Shaping a minibinder against a CheW-like protein

The starting design is a 65-residue helical minibinder that lays its first and third helices against a bacterial CheW-like domain-containing protein.

Target sequence: MVAGDEAKLLELLPEGRALRQDDLIQIVADAHIAPLPAAGREWAGVANLRGNLIGVVDLGFMLSGEPTVDGLLVAVHGAGLEYGVLCDGISGPRNLPAADDLPDDRAPDDPEWLQPAPPGEPRVIDTTLLLEDPRLQAAT

Starting binder: PSEKEKNLEEFRKISNEIDELLDDGKLKEAMEKFTKDIEDGKDKFADYKYIETLKMALEVVKSKL

The two are predicted to dock like this:
């Protein structure tokens, strides 16, 4: 290992996005998710992980507009909270690019929680900023 | 058992009951139980539970009722 490579990514399927391994609590295959029909499609529902109820965000839907089917539940930390993200799958780990390698630019329509990345590198999801997405909030 | 362990077991029991209500399609009953047993009942779960994302989702549901 290159000395001091302390950050690792877990890449989501389909390619191009990643979670930081340090944000990951656990990966749950075949998770049961109780639906919340009126919460909007961005909320996949509620998972009970050994008596710990967490909200589950359909990350696949938020990225693509298509609800995730038969997905993988990834429990994460963000904003001092625990919650789940639902995606089609995950692979890795791989090394996080050094901060100096990250471009400053964002596409105009990118959500704030989707970090910029050099060409060929996955875009890292900021699990704290994800929860601030207006699509996950009650209307005012 | 410690006070912390007792509170954890109570939280898990309430969580399992809410989960069953949601699975049965009893959304309003699940929301009422969450309010009564978690939010209104005691501050004893405030520091332990990280169910604020469930609360966020339920607030979206409430805003549409």

The first helix runs along the target's H32, N48, G51 and L53, while the third covers a greasier stretch that includes L36, W43 and L81. Each candidate alters the best design so far, called the parent. All structures and binding effects here come from computation, not experiment.

What happens with D23->E and K64->F? The pair is predicted to impair binding. In the parent, D23 hydrogen-bonds to the target's H32, and K64 only grazes the target's loop around A39. The candidate cannot be placed reliably, so the responsible change is unclear.

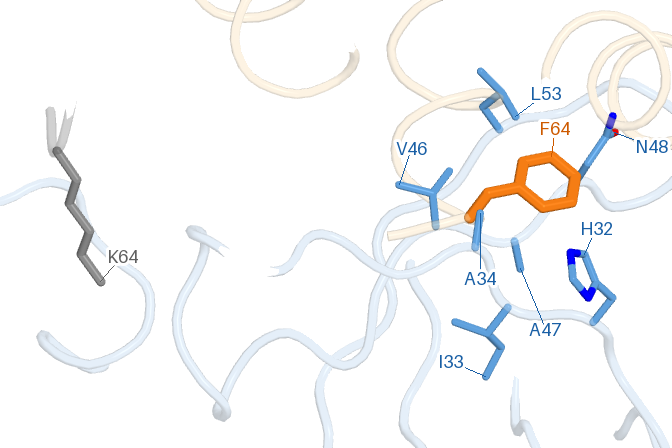
K64->F overlaid on the parent's pose, with the old side chain gray, the new one orange and target residues, including H32, V46 and N48, blue. Only one of the repeated predictions is pictured each time, with dashes for its possible hydrogen bonds; the text counts only contacts that most of the models share.

How do R12->Y and A57->Y fare? This is a much poorer predicted binder, with no dependable pose. R12 had hydrogen-bonded to the backbone of the target's R50, and A57 sat against the target's W43, where a tyrosine may be too bulky.

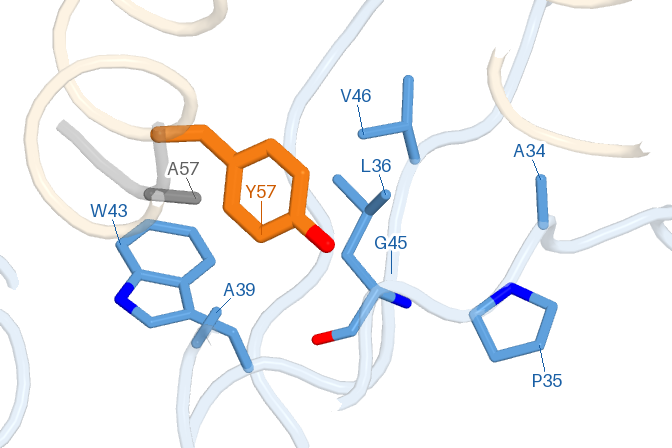
A57->Y with the target's L36, W43 and V46.

What about R12->K, D23->E and L58->H? They are predicted to diminish binding sharply, and the pose is uncertain. The first two keep their charges but alter the reach of hydrogen-bonding side chains. The third puts a polar ring where leucine touched the target's L36.

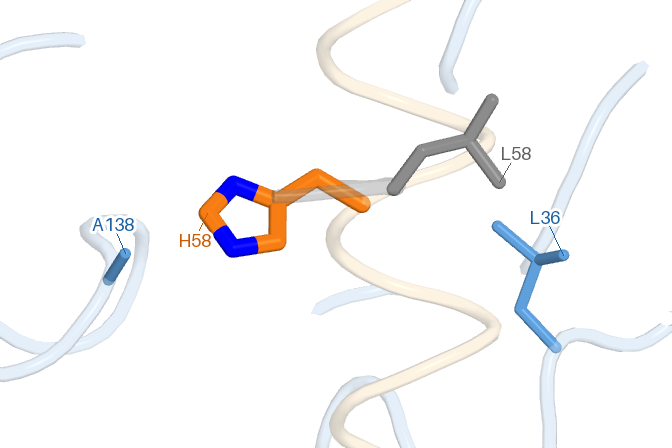
L58->H on the parent's pose, with the target's L36 and A138.

What comes of D19->F and D23->V? The modelled interface improves greatly. D19 touched only the target's N48, whereas F19 spreads across H32, A34, A47, N48 and L53. V23 gives up the hydrogen bond to the target's H32 but stays against it. Covering this patch with nonpolar side chains probably costs less than shedding the water around two carboxylates. Both changes carry forward.

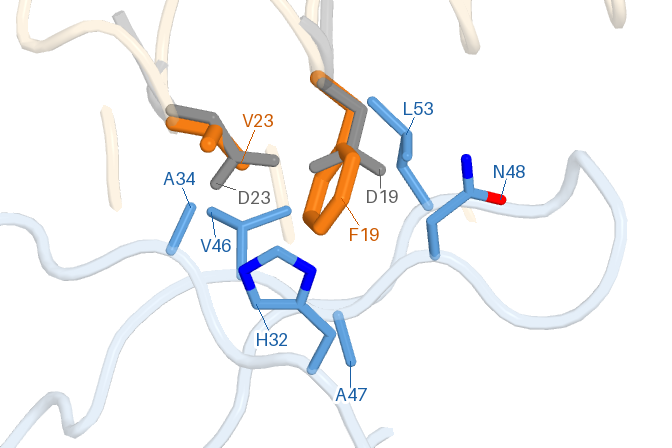
D19->F and D23->V with the target's H32, A34, N48 and L53.

What do L27->H, T53->N and V60->I do on this new parent? They are predicted to boost binding substantially, and the pose shifts. T53 had bonded to the target's backbone at G55 and E82 and touched L81 and Y83. N53 instead hydrogen-bonds to the target's N52 and E82, including the E82 backbone, and rests against I54. Its amide can both donate and accept, which suits these polar partners.

Meanwhile H27 meets the target's P37, where leucine had only brushed L36, and I60 trades the target's A39 and Q137 for the hydrophobic L36 and W43. The credit cannot be divided, and all three changes join the parent.

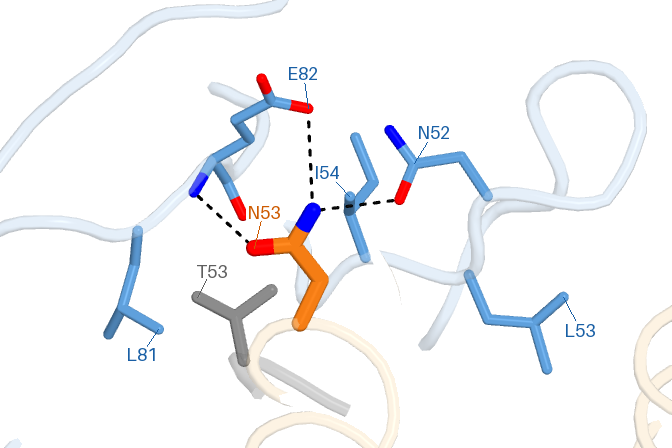
T53->N, with the old binder laid onto the new pose, beside the target's N52, I54 and E82.

Where do D40->G, Y50->L and A57->T lead? The candidate is predicted to bind far more weakly. Binder position 40 has no steady contact either way, and L50 still touches the target's N52. A57 had nestled against the target's V46 and I54; threonine loses I54 but bonds to the backbone of L53 and G55. New hydrogen bonds, then, are no guarantee of a gain.

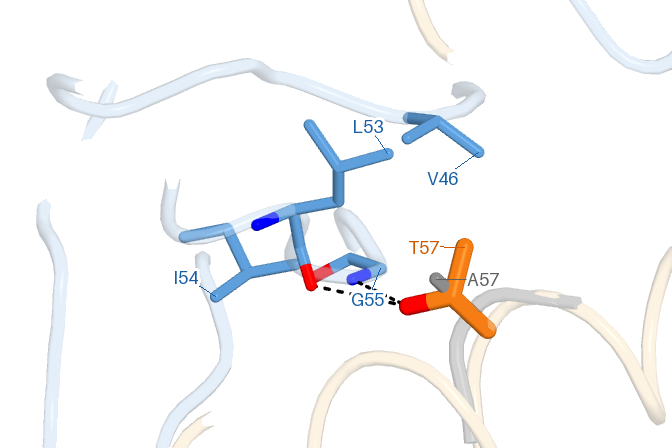
A57->T with the target's V46, L53, I54 and G55.

How does the design take F19->Y and A57->G? The modelled interface deteriorates markedly. Y19 keeps most of phenylalanine's contacts and bonds to the backbone of the target's H32. Glycine, however, nearly loses touch with the target's V46 and leaves I54. Removing alanine's methyl may open a gap and loosen the helix.

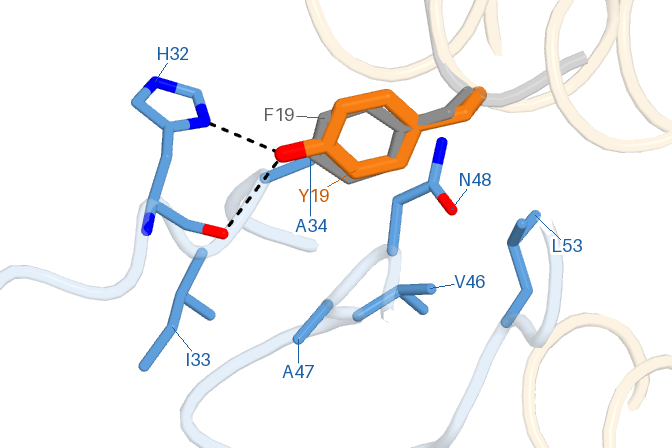
F19->Y with the target's H32, A34, N48 and L53.

What follows from S15->I and Y50->L? They are predicted to impair binding severely. I15 still touches the target's G51 but lacks the hydroxyl that bonded to its backbone, a plausible cost. L50 stays against the target's N52, though it also appeared in an earlier setback and may contribute.

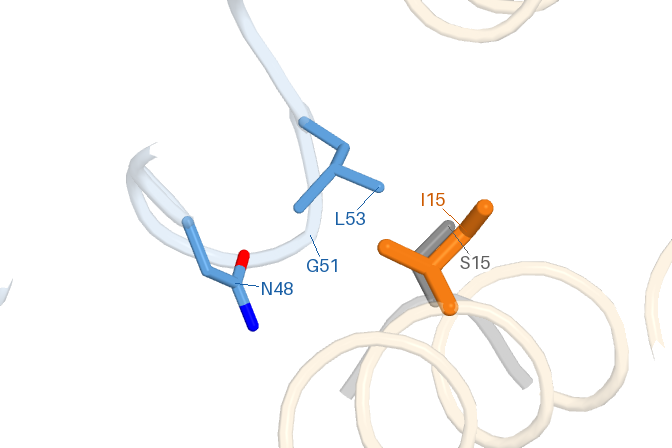
S15->I with the target's N48, G51 and L53.

What if F19->D is paired with N53->L? The result is a far poorer predicted binder with no trustworthy pose. Aspartate removes the ring covering the target's A34 patch, and leucine cannot make asparagine's hydrogen bonds to the target's N52 and E82.

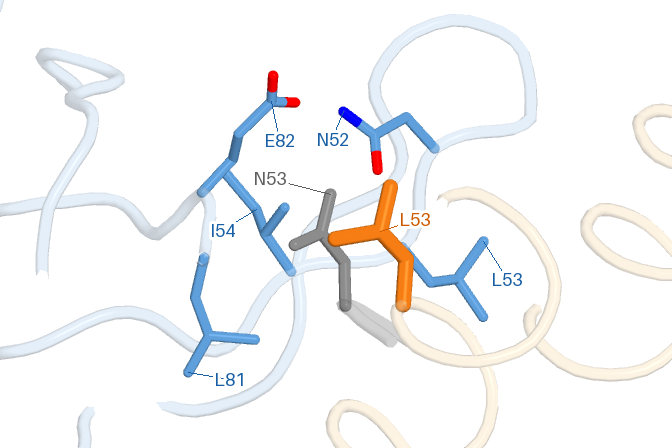
N53->L on the parent's pose, with the target's N52, I54 and E82.

And L22->A with K49->P? These are predicted to diminish binding greatly, leaving the placement unresolved. L22 had leaned on the target's V46, and K49 formed a salt bridge with the target's E82. Alanine offers less nonpolar surface, while proline removes the charge and may disturb the helix.

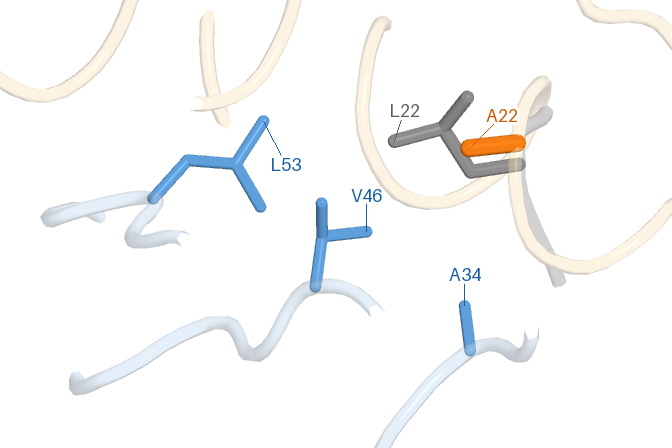
L22->A with the target's A34, V46 and L53.

What is the effect of I60->M, V61->F and L65->F? The modelled interface deteriorates substantially. M60 keeps the target's W43 but loses L36. Both V61 and L65 had touched the target's P37, and neither phenylalanine does. The larger rings seem to fit this loop poorly.

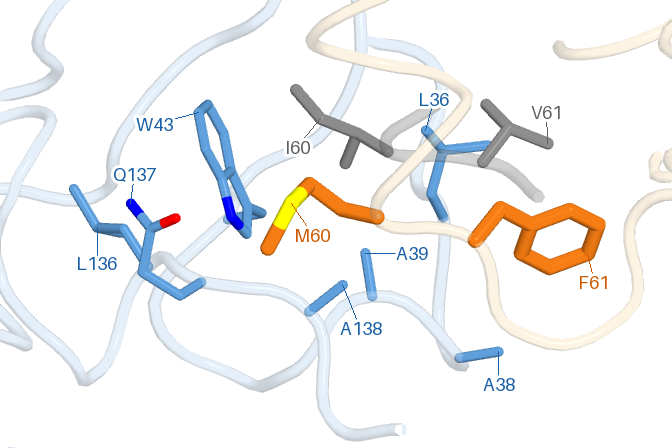
I60->M and V61->F with the target's L36, A38, A39 and W43.

How do F19->L and A57->D turn out? The candidate is predicted to bind much more weakly and has no reliable pose. Leucine offers less surface than the ring, and aspartate brings a charge to where alanine met the target's V46 and I54, probably an unwelcoming spot.

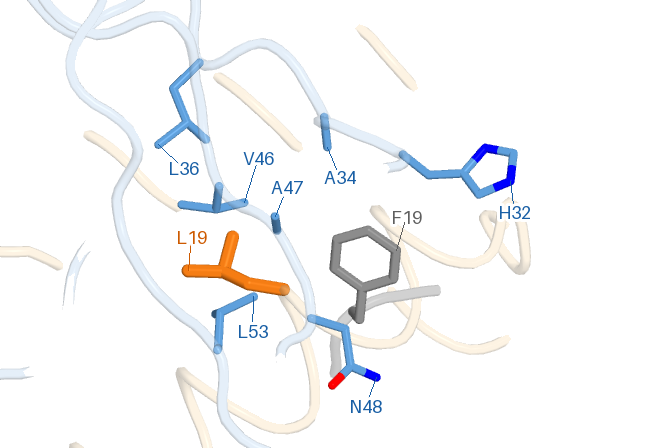
F19->L with the target's H32, A34, N48 and L53.

What of F19->I, E52->K and N53->T? They are predicted to impair binding heavily, and no convincing pose emerges. The binder's E52 only skimmed the target's L81, so losing the ring at 19 and the amide at 53 seems the likelier trouble.

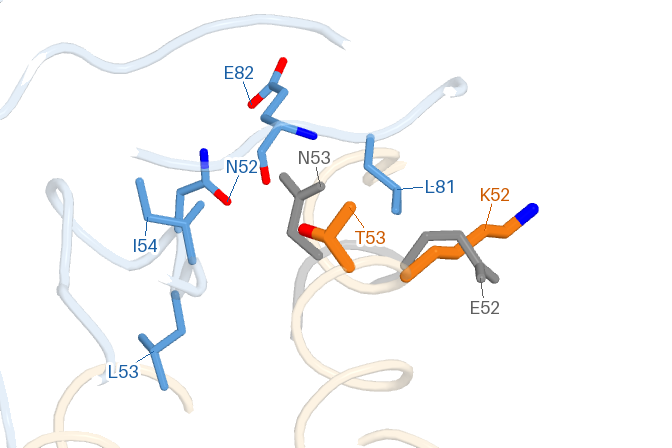
N53->T and E52->K on the parent's pose, with the target's N52, L81 and E82.

How about F19->L with H27->Y? This is a much poorer predicted binder, again without a settled pose. H27 had rested on the target's P37, and tyrosine may fit differently there. Leucine at binder position 19 has now accompanied large losses with different partners, suggesting that greasiness alone cannot replace the ring.

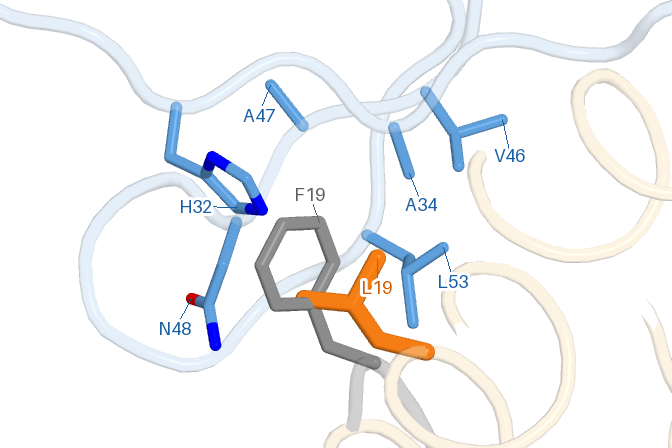
F19->L with the target's H32, A34, A47 and N48.

What do N16->L and H27->I bring? The modelled interface deteriorates considerably. L16 loses asparagine's hydrogen bond to the target's N48, and I27 leaves the target's P37 and hardly reaches L36. Both add hydrophobic surface that finds little to cover.

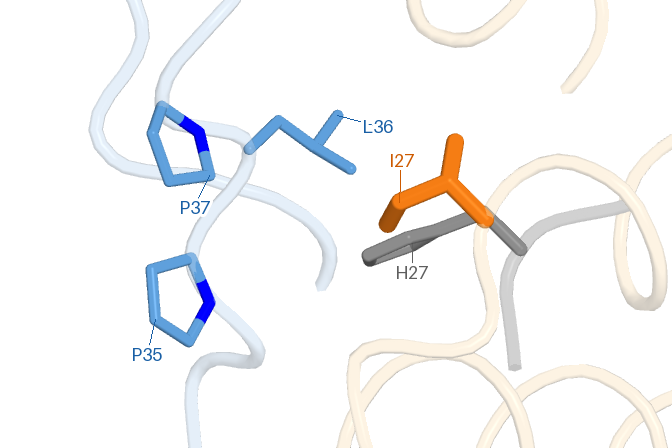
H27->I with the target's P35, L36 and P37.

Where do S15->R, N53->H and A57->L take the design? It is predicted to bind far more weakly, in a different pose. R15 leaves the target's G51 and forms a salt bridge with E82. H53 moves from the target's N52 and E82 to L131, and L57 from V46 and I54 to W43. The new contacts apparently fail to repay those abandoned.

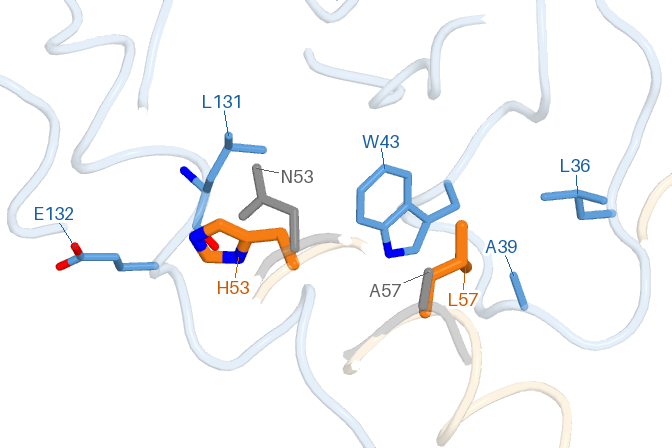
N53->H and A57->L, with the old binder laid onto the new pose, near the target's W43 and L131.

What happens with S2->T, N53->T and A57->T? They are predicted to diminish binding strongly, and the pose shifts. Binder position 2 has no steady contact before or after. T53 returns to the target's G55 and E82 backbone, L81 and Y83, while T57 moves to the target's W43. This resembles the earlier seating, hinting that N53 and A57 help hold the newer one.

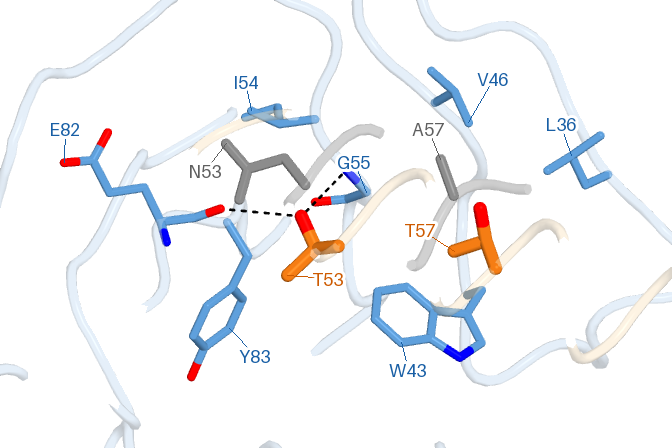
N53->T and A57->T, with the old binder laid onto the new pose, beside the target's W43, G55, E82 and Y83.

How do M56->Y and I60->L compare? Predicted binding is essentially unchanged, and the parent stays. Y56 touches the target's W43 and L81 just as methionine did, while L60 keeps W43 but loses L36. This region appears to allow some variety among large hydrophobic side chains.

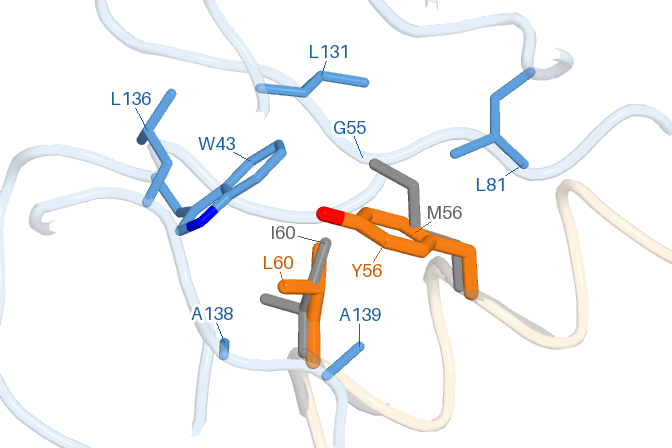
M56->Y and I60->L with the target's W43, L81 and L131.

What results from I18->V, A57->L and L65->R? The candidate is a far poorer predicted binder. V18 still touches the target's L53, but R65 loses the target's P37. L57 keeps the target's V46 and swaps I54 for L53, and the binder's N53 loses its I54 contact and a hydrogen bond to E82. The bulkier leucine may be nudging the helix out of place.

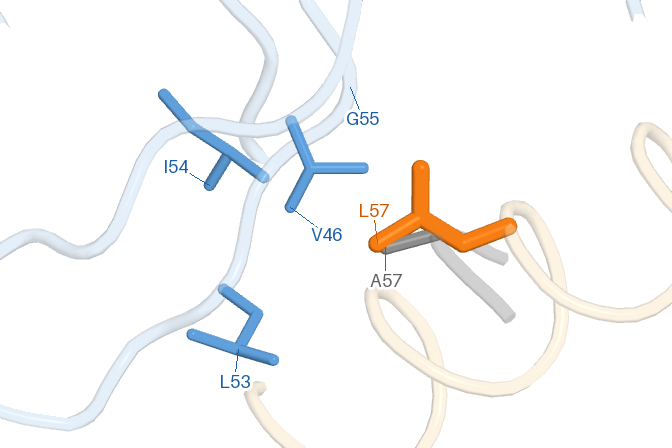
A57->L with the target's V46, L53 and I54.

The best design overall carries D19->F, D23->V, L27->H, T53->N and V60->I. It is predicted to bind far more tightly than the start, with a confidently modelled interface.

Final binder: PSEKEKNLEEFRKISNEIFELLVDGKHKEAMEKFTKDIEDGKDKFADYKYIENLKMALEIVKSKL

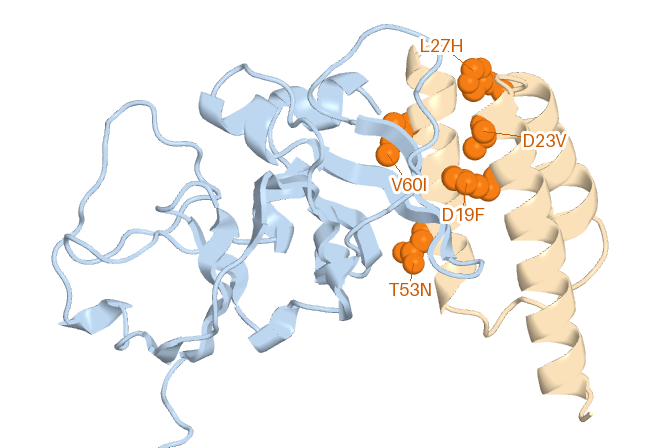
The final complex, with the target pale blue, the binder pale orange and side chains that differ from the start as orange spheres.

The predictions favor phenylalanine at binder position 19, covering the target's H32, A34, A47, N48 and L53, with a nonpolar valine nearby at 23. They favor asparagine at binder position 53 for the target's N52 and E82, and alanine at 57 against V46 and I54. Binder positions 56 and 60 suit sizeable hydrophobic side chains beside the target's W43, while the binder's H27, V61 and L65 gather around the target's P37. The best model also keeps polar links from the binder's R12, S15, N16 and K49 to the target's R50, G51, N48 and E82, respectively.

The predictions argue against losing the ring at binder position 19, replacing the alanine at 57, putting bulky rings at 61 and 65, or trading hydrogen-bonding side chains for greasy ones. Because every candidate combined changes, these preferences are inferences from recurring patterns and contacts, not effects isolated one residue at a time.